# Reading the interface of a minibinder against a bacterial cytotoxin

The starting design is a 91-residue minibinder, modelled with its third and fourth helices and their connecting loop resting against the target, a bacterial cytotoxin.

Target sequence: MSSKHSFVYLPHFKRDYKKLSLEVKEKVQKAILRMGEDLKYPGLRVKKIKGTDSIWEARASQSVRLTFNLQGNTIILRTVGEHDILKRP

Starting design: DEFFKKFAKLLRKYPDKNFDRMFKVLNKLRKNAKSKKQKKKADKAYNSFKRFKKIFYEHEKAGILKDEGTFDFLVEYFLEHIKKAKEIAKM

Folding the sequences together gives this model.
């Protein structure tokens, strides 16, 4: 079994992540697993963000979102948080 | 930063040993809890770390821990569990 994607963690994503509770961090880690396996996993609800050419959104939970770019086989993680992160993806 | 790099190498080489060590710490906190509040926090931390161990091996099985950035990200998450355990020990 092997990974389908590689990841880049931008500094802003790391700063956002550090602010999260351990419980929320767990959900983010599970989302990263699912993204690495299959971006079409239904619970992720991956969609392109309106008004952007290359920024996507995924759900780590009902209230937790993350944003990313896709570049070939690489997922570039940009931001993560509960809400309002979509105003500055 | 030398500490992070050294710990990351140890976790990659000996993950089971590091998990077992952390469970021993968390079990001591559960046994030594002096209040219902401290006991609940220690139990929550134990269960959270149990889920982290499962997540770690699921990531490894999926092959995404070959990515160095993803592995380092999980090391940071492991270290947060250590920080939480230290907070409980000070209660």
């Amino acid at each position: 079994m092997s990974s389908k994607h590689s990841f880049v963690y931008l500094p802003h994503f790391k700063r956002d992540y550090k602010k999260l509770s351990l419980e929320v961090k767990e959900k983010v880690q599970k989302a990263i697993l699912r993204m690495g396996e299959d971006l079409k996993y239904p619970g992720l609800r991956v969609k392109k963000i309106k008004g952007t050419d290359s920024i996507w959104e995924a759900r780590a939970s009902q209230s937790v979102r993350l944003t990313f770019n896709l570049q070939g086989n690489t997922i570039i993680l940009r931001t993560v948080g509960e809400h309002d992160i979509l105003k500055r993806p | 930063d030398e500490f992070f790099k050294k710990f990351a190498k140890l976790l990659r080489k000996y993950p089971d040993k590091n998990f077992d060590r952390m469970f021993k710490v968390l079990n001591k906190l559960r046994k030594n809890a002096k209040s219902k509040k401290q006991k609940k926090k220690a139990d929550k931390a134990y269960n959270s770390f149990k889920r982290f161990k499962k997540i770690f091996y699921e990531h490894e099985k999926a092959g995404i821990l070959k990515d160095e950035g993803t592995f380092d990200f999980l090391v940071e998450y492991f270290l947060e569990h250590i920080k939480k355990a230290k907070e409980i020990a000070k209660m």

Binder helix 3 follows the target from E26 to E37, while the loop lies by target S3, I32 and L33. Helix 4 covers target Y9, F13 and Y17 and the helical face from L22 to I32. All structures, and all verdicts on whether binding rises, falls or holds, are computed rather than measured.

Each mutant is built from, and compared with, the parent sequence, meaning the best design so far. Replacements are always in the binder.

## The two helical faces

Does the A62L mutant bind the target more tightly than the parent sequence does?

Result: No, it is predicted to bind less tightly. Binder A62 rests against target E37, but with leucine the complex cannot be modelled reliably. There may be too little room for a larger side chain.

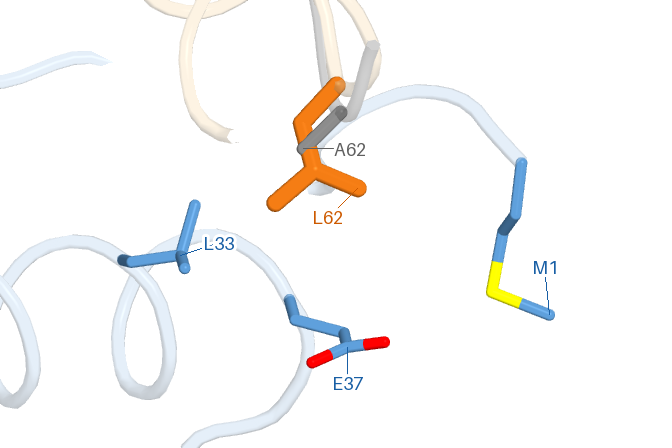
A62L, with the old side chain in gray, the new one in orange, and target M1, L33 and E37 in blue. In every panel, a dashed line is a polar contact in that particular model; only those that persist from model to model count as bonds in the text.

F73Q would impair recognition of the target. True?

Result: True, predicted recognition is impaired. The phenylalanine sits among target Y9, F13, Y17, Q29 and I32, while the mutant has no dependable placement. A polar amide probably suits this largely aromatic, nonpolar patch poorly.

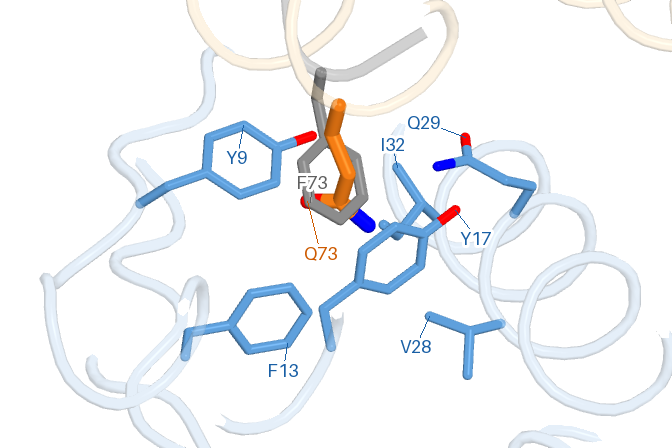
F73Q among target Y9, F13, Y17, Q29 and I32.

Suppose the budget covers only mutants that improve binding. Does I55L qualify?

Result: It qualifies; predicted binding rises sharply. Isoleucine touches target E26 and K30, whereas leucine meets Q29 and K30. The two side chains are equal in size, so shape is the likely cause: branching farther from the backbone may fit better here, and generally suits a helix. I55L is carried forward.

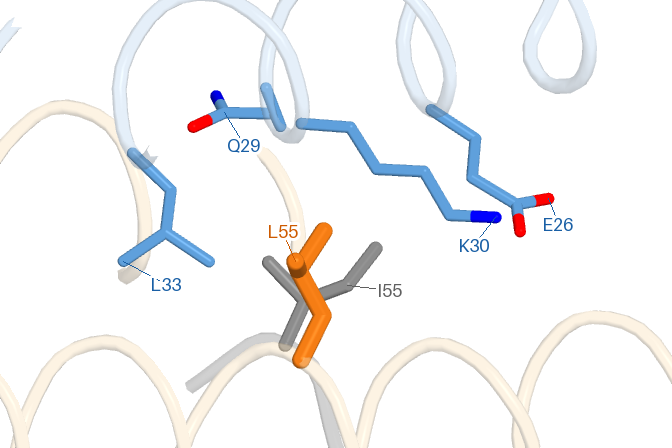
I55L beside target E26, Q29, K30 and L33.

## The connecting loop and helix 4

What happens to binding when the binder carries I64L?

Result: Binding is predicted to improve. Leucine keeps isoleucine's contacts with target S3, L33 and G36 and adds F7. Binder D67 gains a hydrogen bond to the F7 backbone, while binder L74 leaves target Q29. Closer engagement of the target strand may explain the gain. I64L joins the parent sequence.

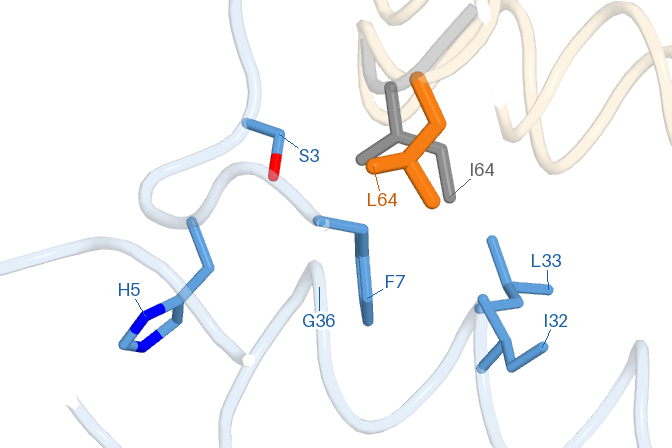
I64L near target S3, F7, L33 and G36.

Does the T70F mutant hold the target more tightly than the parent sequence does?

Result: No, far less tightly in the prediction. Phenylalanine lies against target Y9 and I32 but gives up threonine's hydrogen bond to Y9. Binder A62, L64 and D67 also lose their respective contacts with target E37, G36 and F7, suggesting that the bulky ring displaces the loop.

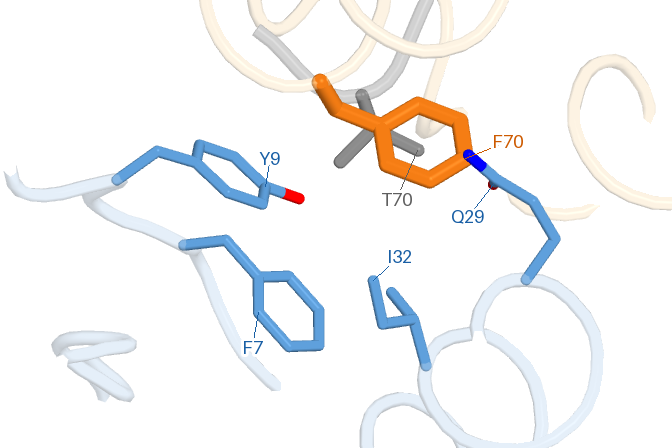
T70F with target F7, Y9, Q29 and I32.

F73L would impair recognition of the target. True?

Result: Not true; recognition is expected to improve. In the parent sequence, the ring touches target Y9, F13, K14 and Y17; leucine retains only the tyrosines. Binder L74 regains target Q29, while binder A62 and L64 release target E37 and G36. A smaller side chain may let helix 4 settle better. F73L is kept.

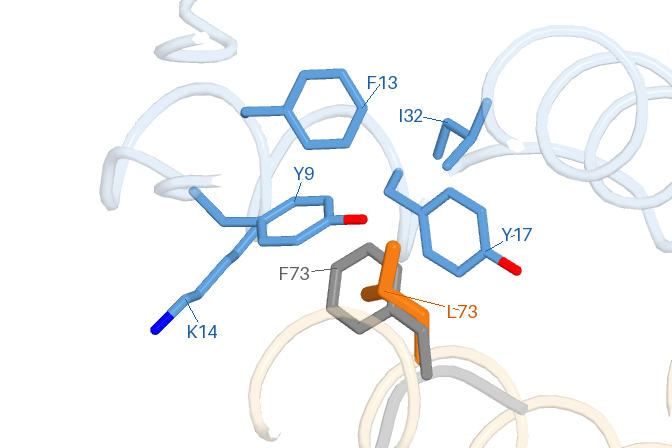
F73L among target Y9, F13, K14 and Y17.

If only improvements are worth making, does G63A qualify?

Result: It does not; predicted binding falls steeply. Glycine has no lasting target contact, and alanine merely grazes target S2, so contacts explain little. The loop may need a backbone conformation that glycine adopts more easily.

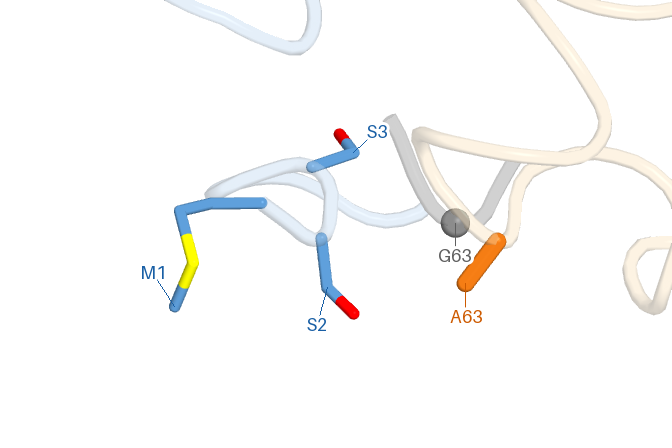
G63A near target M1, S2 and S3.

What happens to binding with Y77L?

Result: Predicted binding stays about level. Tyrosine spans target L22, K25, E26 and Q29, while leucine reaches only K25 and E26, and binder E80 loses target L22. The ring's extra coverage appears dispensable, but without a gain the parent sequence stays unchanged.

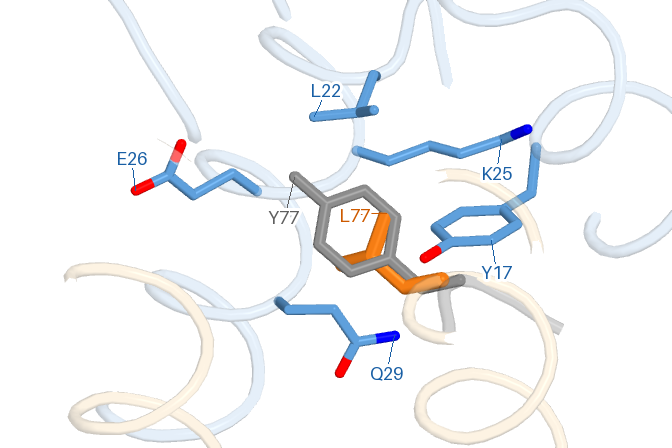
Y77L beside target L22, K25, E26 and Q29.

Does the L73Y mutant bind more tightly than the parent sequence?

Result: No, its computed binding is weaker. Both residues touch target Y9 and Y17, but binder T70 loses its packing against Y9. As with phenylalanine, an aromatic ring here may crowd its neighbours.

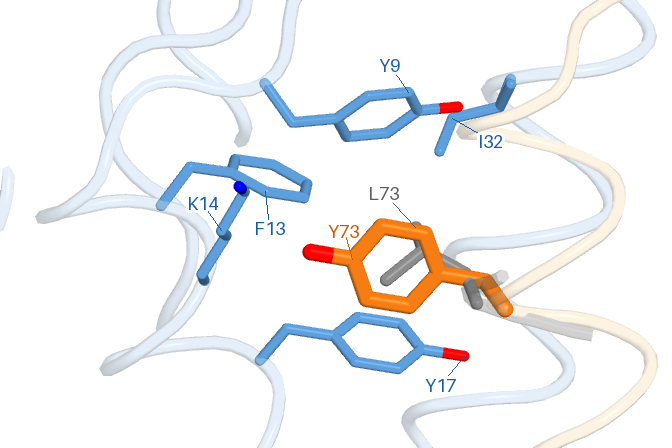
L73Y among target Y9, F13, K14 and Y17.

K84Y would impair recognition of the target. True?

Result: Not true; modelled recognition stays steady. Lysine leans on target L22, while tyrosine finds no stable partner, so that contact probably contributes little. K84 remains.

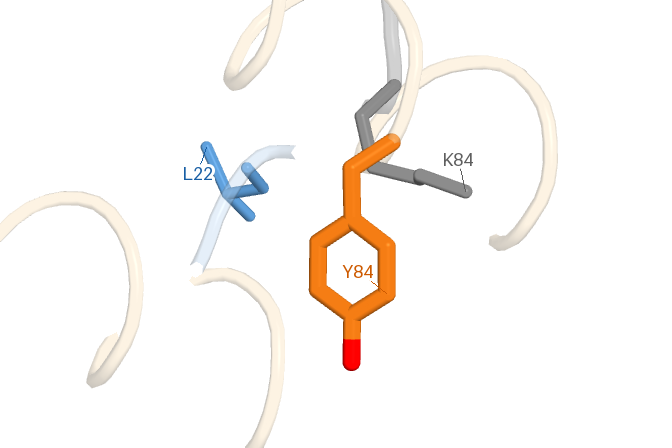
K84Y with target L22.

## Along helix 3

Does R51H earn a place in a budget reserved for improvements?

Result: It does not; predicted binding is flat. Arginine forms a salt bridge with target E26, which histidine hardly reaches, and binder A62 regains target E37. The bridge may be worth little, as is common for charges exposed to water, or the regained contact may offset it.

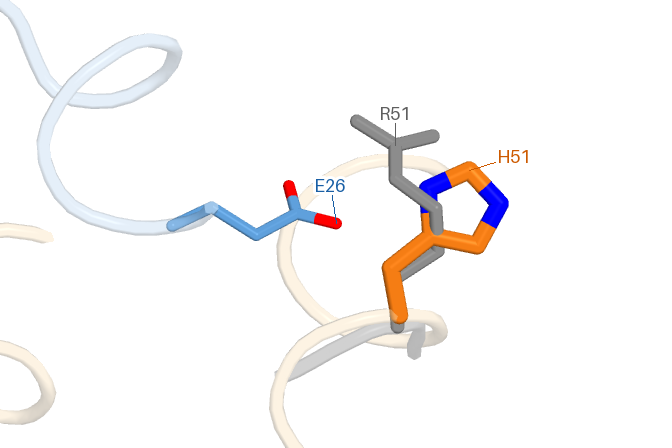
R51H with target E26.

How does binding respond to H59S?

Result: It is expected to stay level. Histidine touches target Q29 and L33 and hydrogen-bonds to the Q29 backbone; serine only brushes L33. Binder L55 now reaches L33, perhaps compensating. The replacement is not kept.

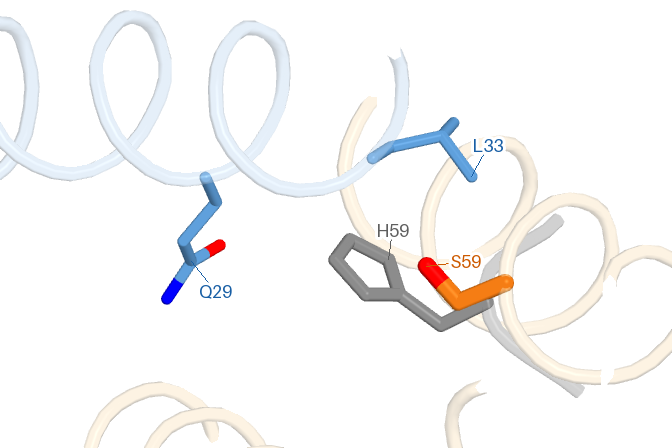
H59S beside target Q29 and L33.

Does the F52W mutant bind more tightly than the parent sequence?

Result: No, about as tightly by prediction. Neither ring makes sustained contact with the target, so the larger one has no evident way to help. F52 stays.

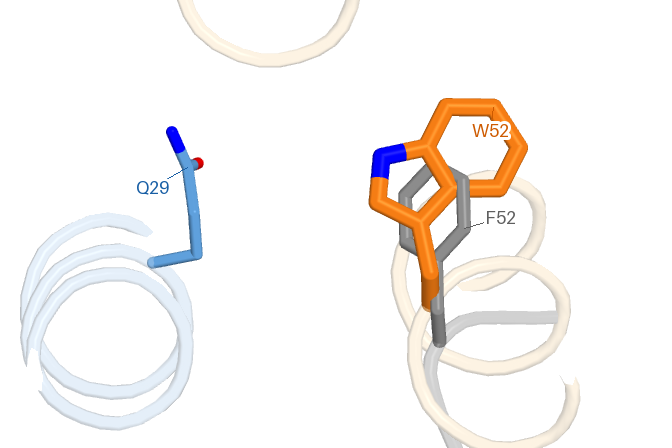
F52W with target Q29.

## Across helix 4 and the loop

L73A would impair recognition of the target. True?

Result: Not true; predicted recognition holds steady. Alanine still touches target Y9 and Y17, and its backbone hydrogen-bonds to Y17, although binder T70 loses both its hydrogen bond and its packing with Y9. These changes may balance, and bulk seems unnecessary here. Leucine is retained.

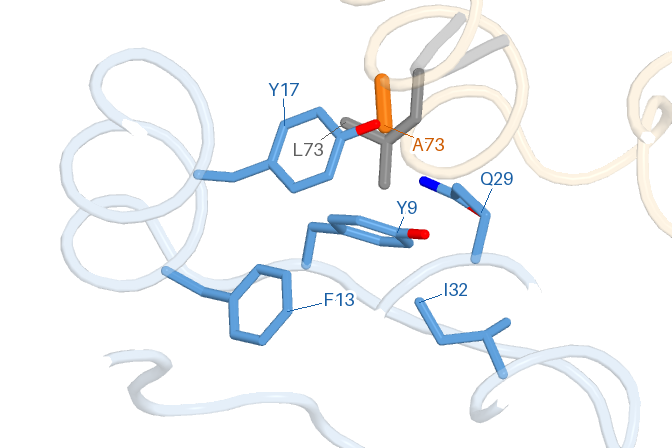
L73A among target Y9, F13, Y17, Q29 and I32.

With funds only for better binding, does L64V qualify?

Result: It does not; computed binding is essentially unchanged. Valine keeps target F7 but lets go of S3 and L33, while binder D67 picks up target S6. Leucine and valine both reach F7 and isoleucine does not, which suggests that this is the contact that matters.

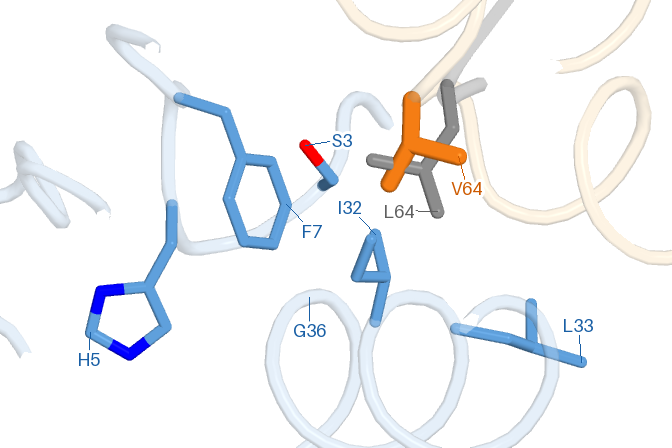
L64V near target S3, F7 and L33.

What happens to binding when the binder carries D67N?

Result: Binding is predicted to improve. Both residues hydrogen-bond to the backbone of target F7, so the contacts do not explain the gain. A neutral amide may be cheaper to withdraw from water than a charged carboxylate. D67N is carried forward.

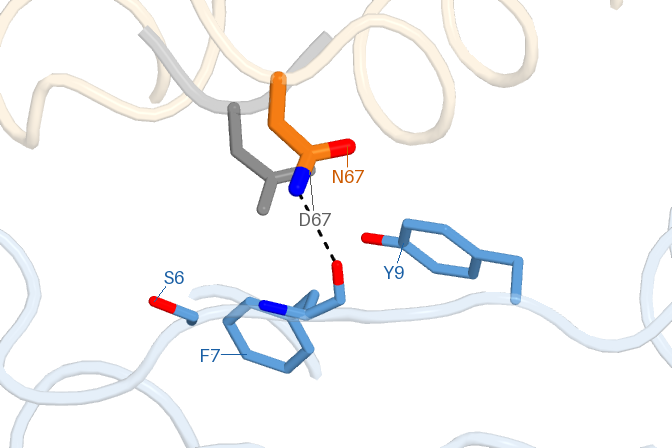
D67N beside target S6, F7 and Y9.

Does the E80A mutant bind more tightly than the parent sequence?

Result: No, it is predicted to bind about as tightly. Alanine keeps glutamate's contact with target L22 and adds K25, and binder L73 reaches target F13. The charge seems unnecessary, but the added contacts bring no clear benefit, so E80 stays.

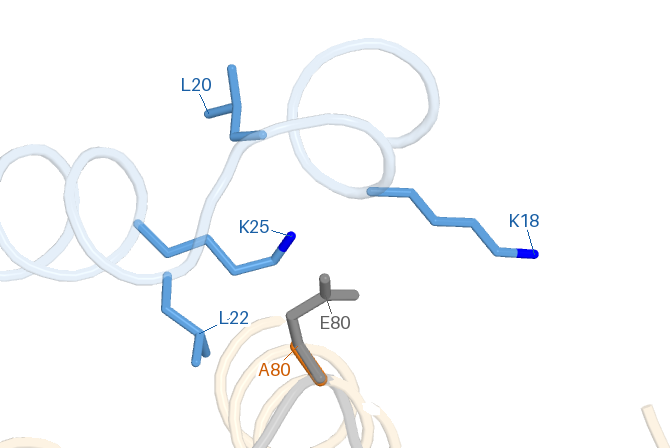
E80A near target K18, L20, L22 and K25.

## The whole interface

The best design combines I55L, I64L, D67N and F73L, and is predicted to bind far better than the start.

Final design: DEFFKKFAKLLRKYPDKNFDRMFKVLNKLRKNAKSKKQKKKADKAYNSFKRFKKLFYEHEKAGLLKNEGTFDLLVEYFLEHIKKAKEIAKM

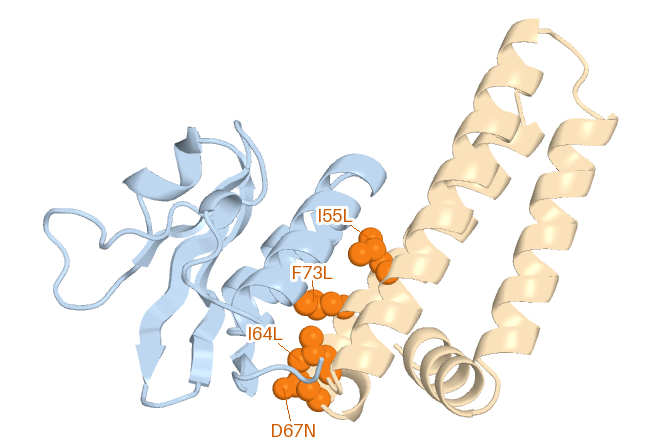
The final complex, with the target in pale blue, the binder in pale orange, and the side chains that differ from the start as orange spheres.

The predictions favor nonpolar side chains of modest size at the heart of this interface. At binder position 55, that means leucine against the target helix near K30. At 64, it means leucine or valine reaching target F7, and at 73, leucine or alanine against target Y9 and Y17. Along the target strand they favor neutral hydrogen-bonding residues, with binder N67 at the F7 backbone and binder T70 at Y9.

They disfavor leucine at binder position 62, alanine in place of G63, phenylalanine at 70, and an aromatic ring or glutamine at 73. Binder positions 51, 52, 59, 77, 80 and 84 each tolerate the single replacement tried, without gaining from it. Overall, the predictions reward side-chain fit over added bulk, and favor keeping A62 and G63 small where helix 3 turns into the loop.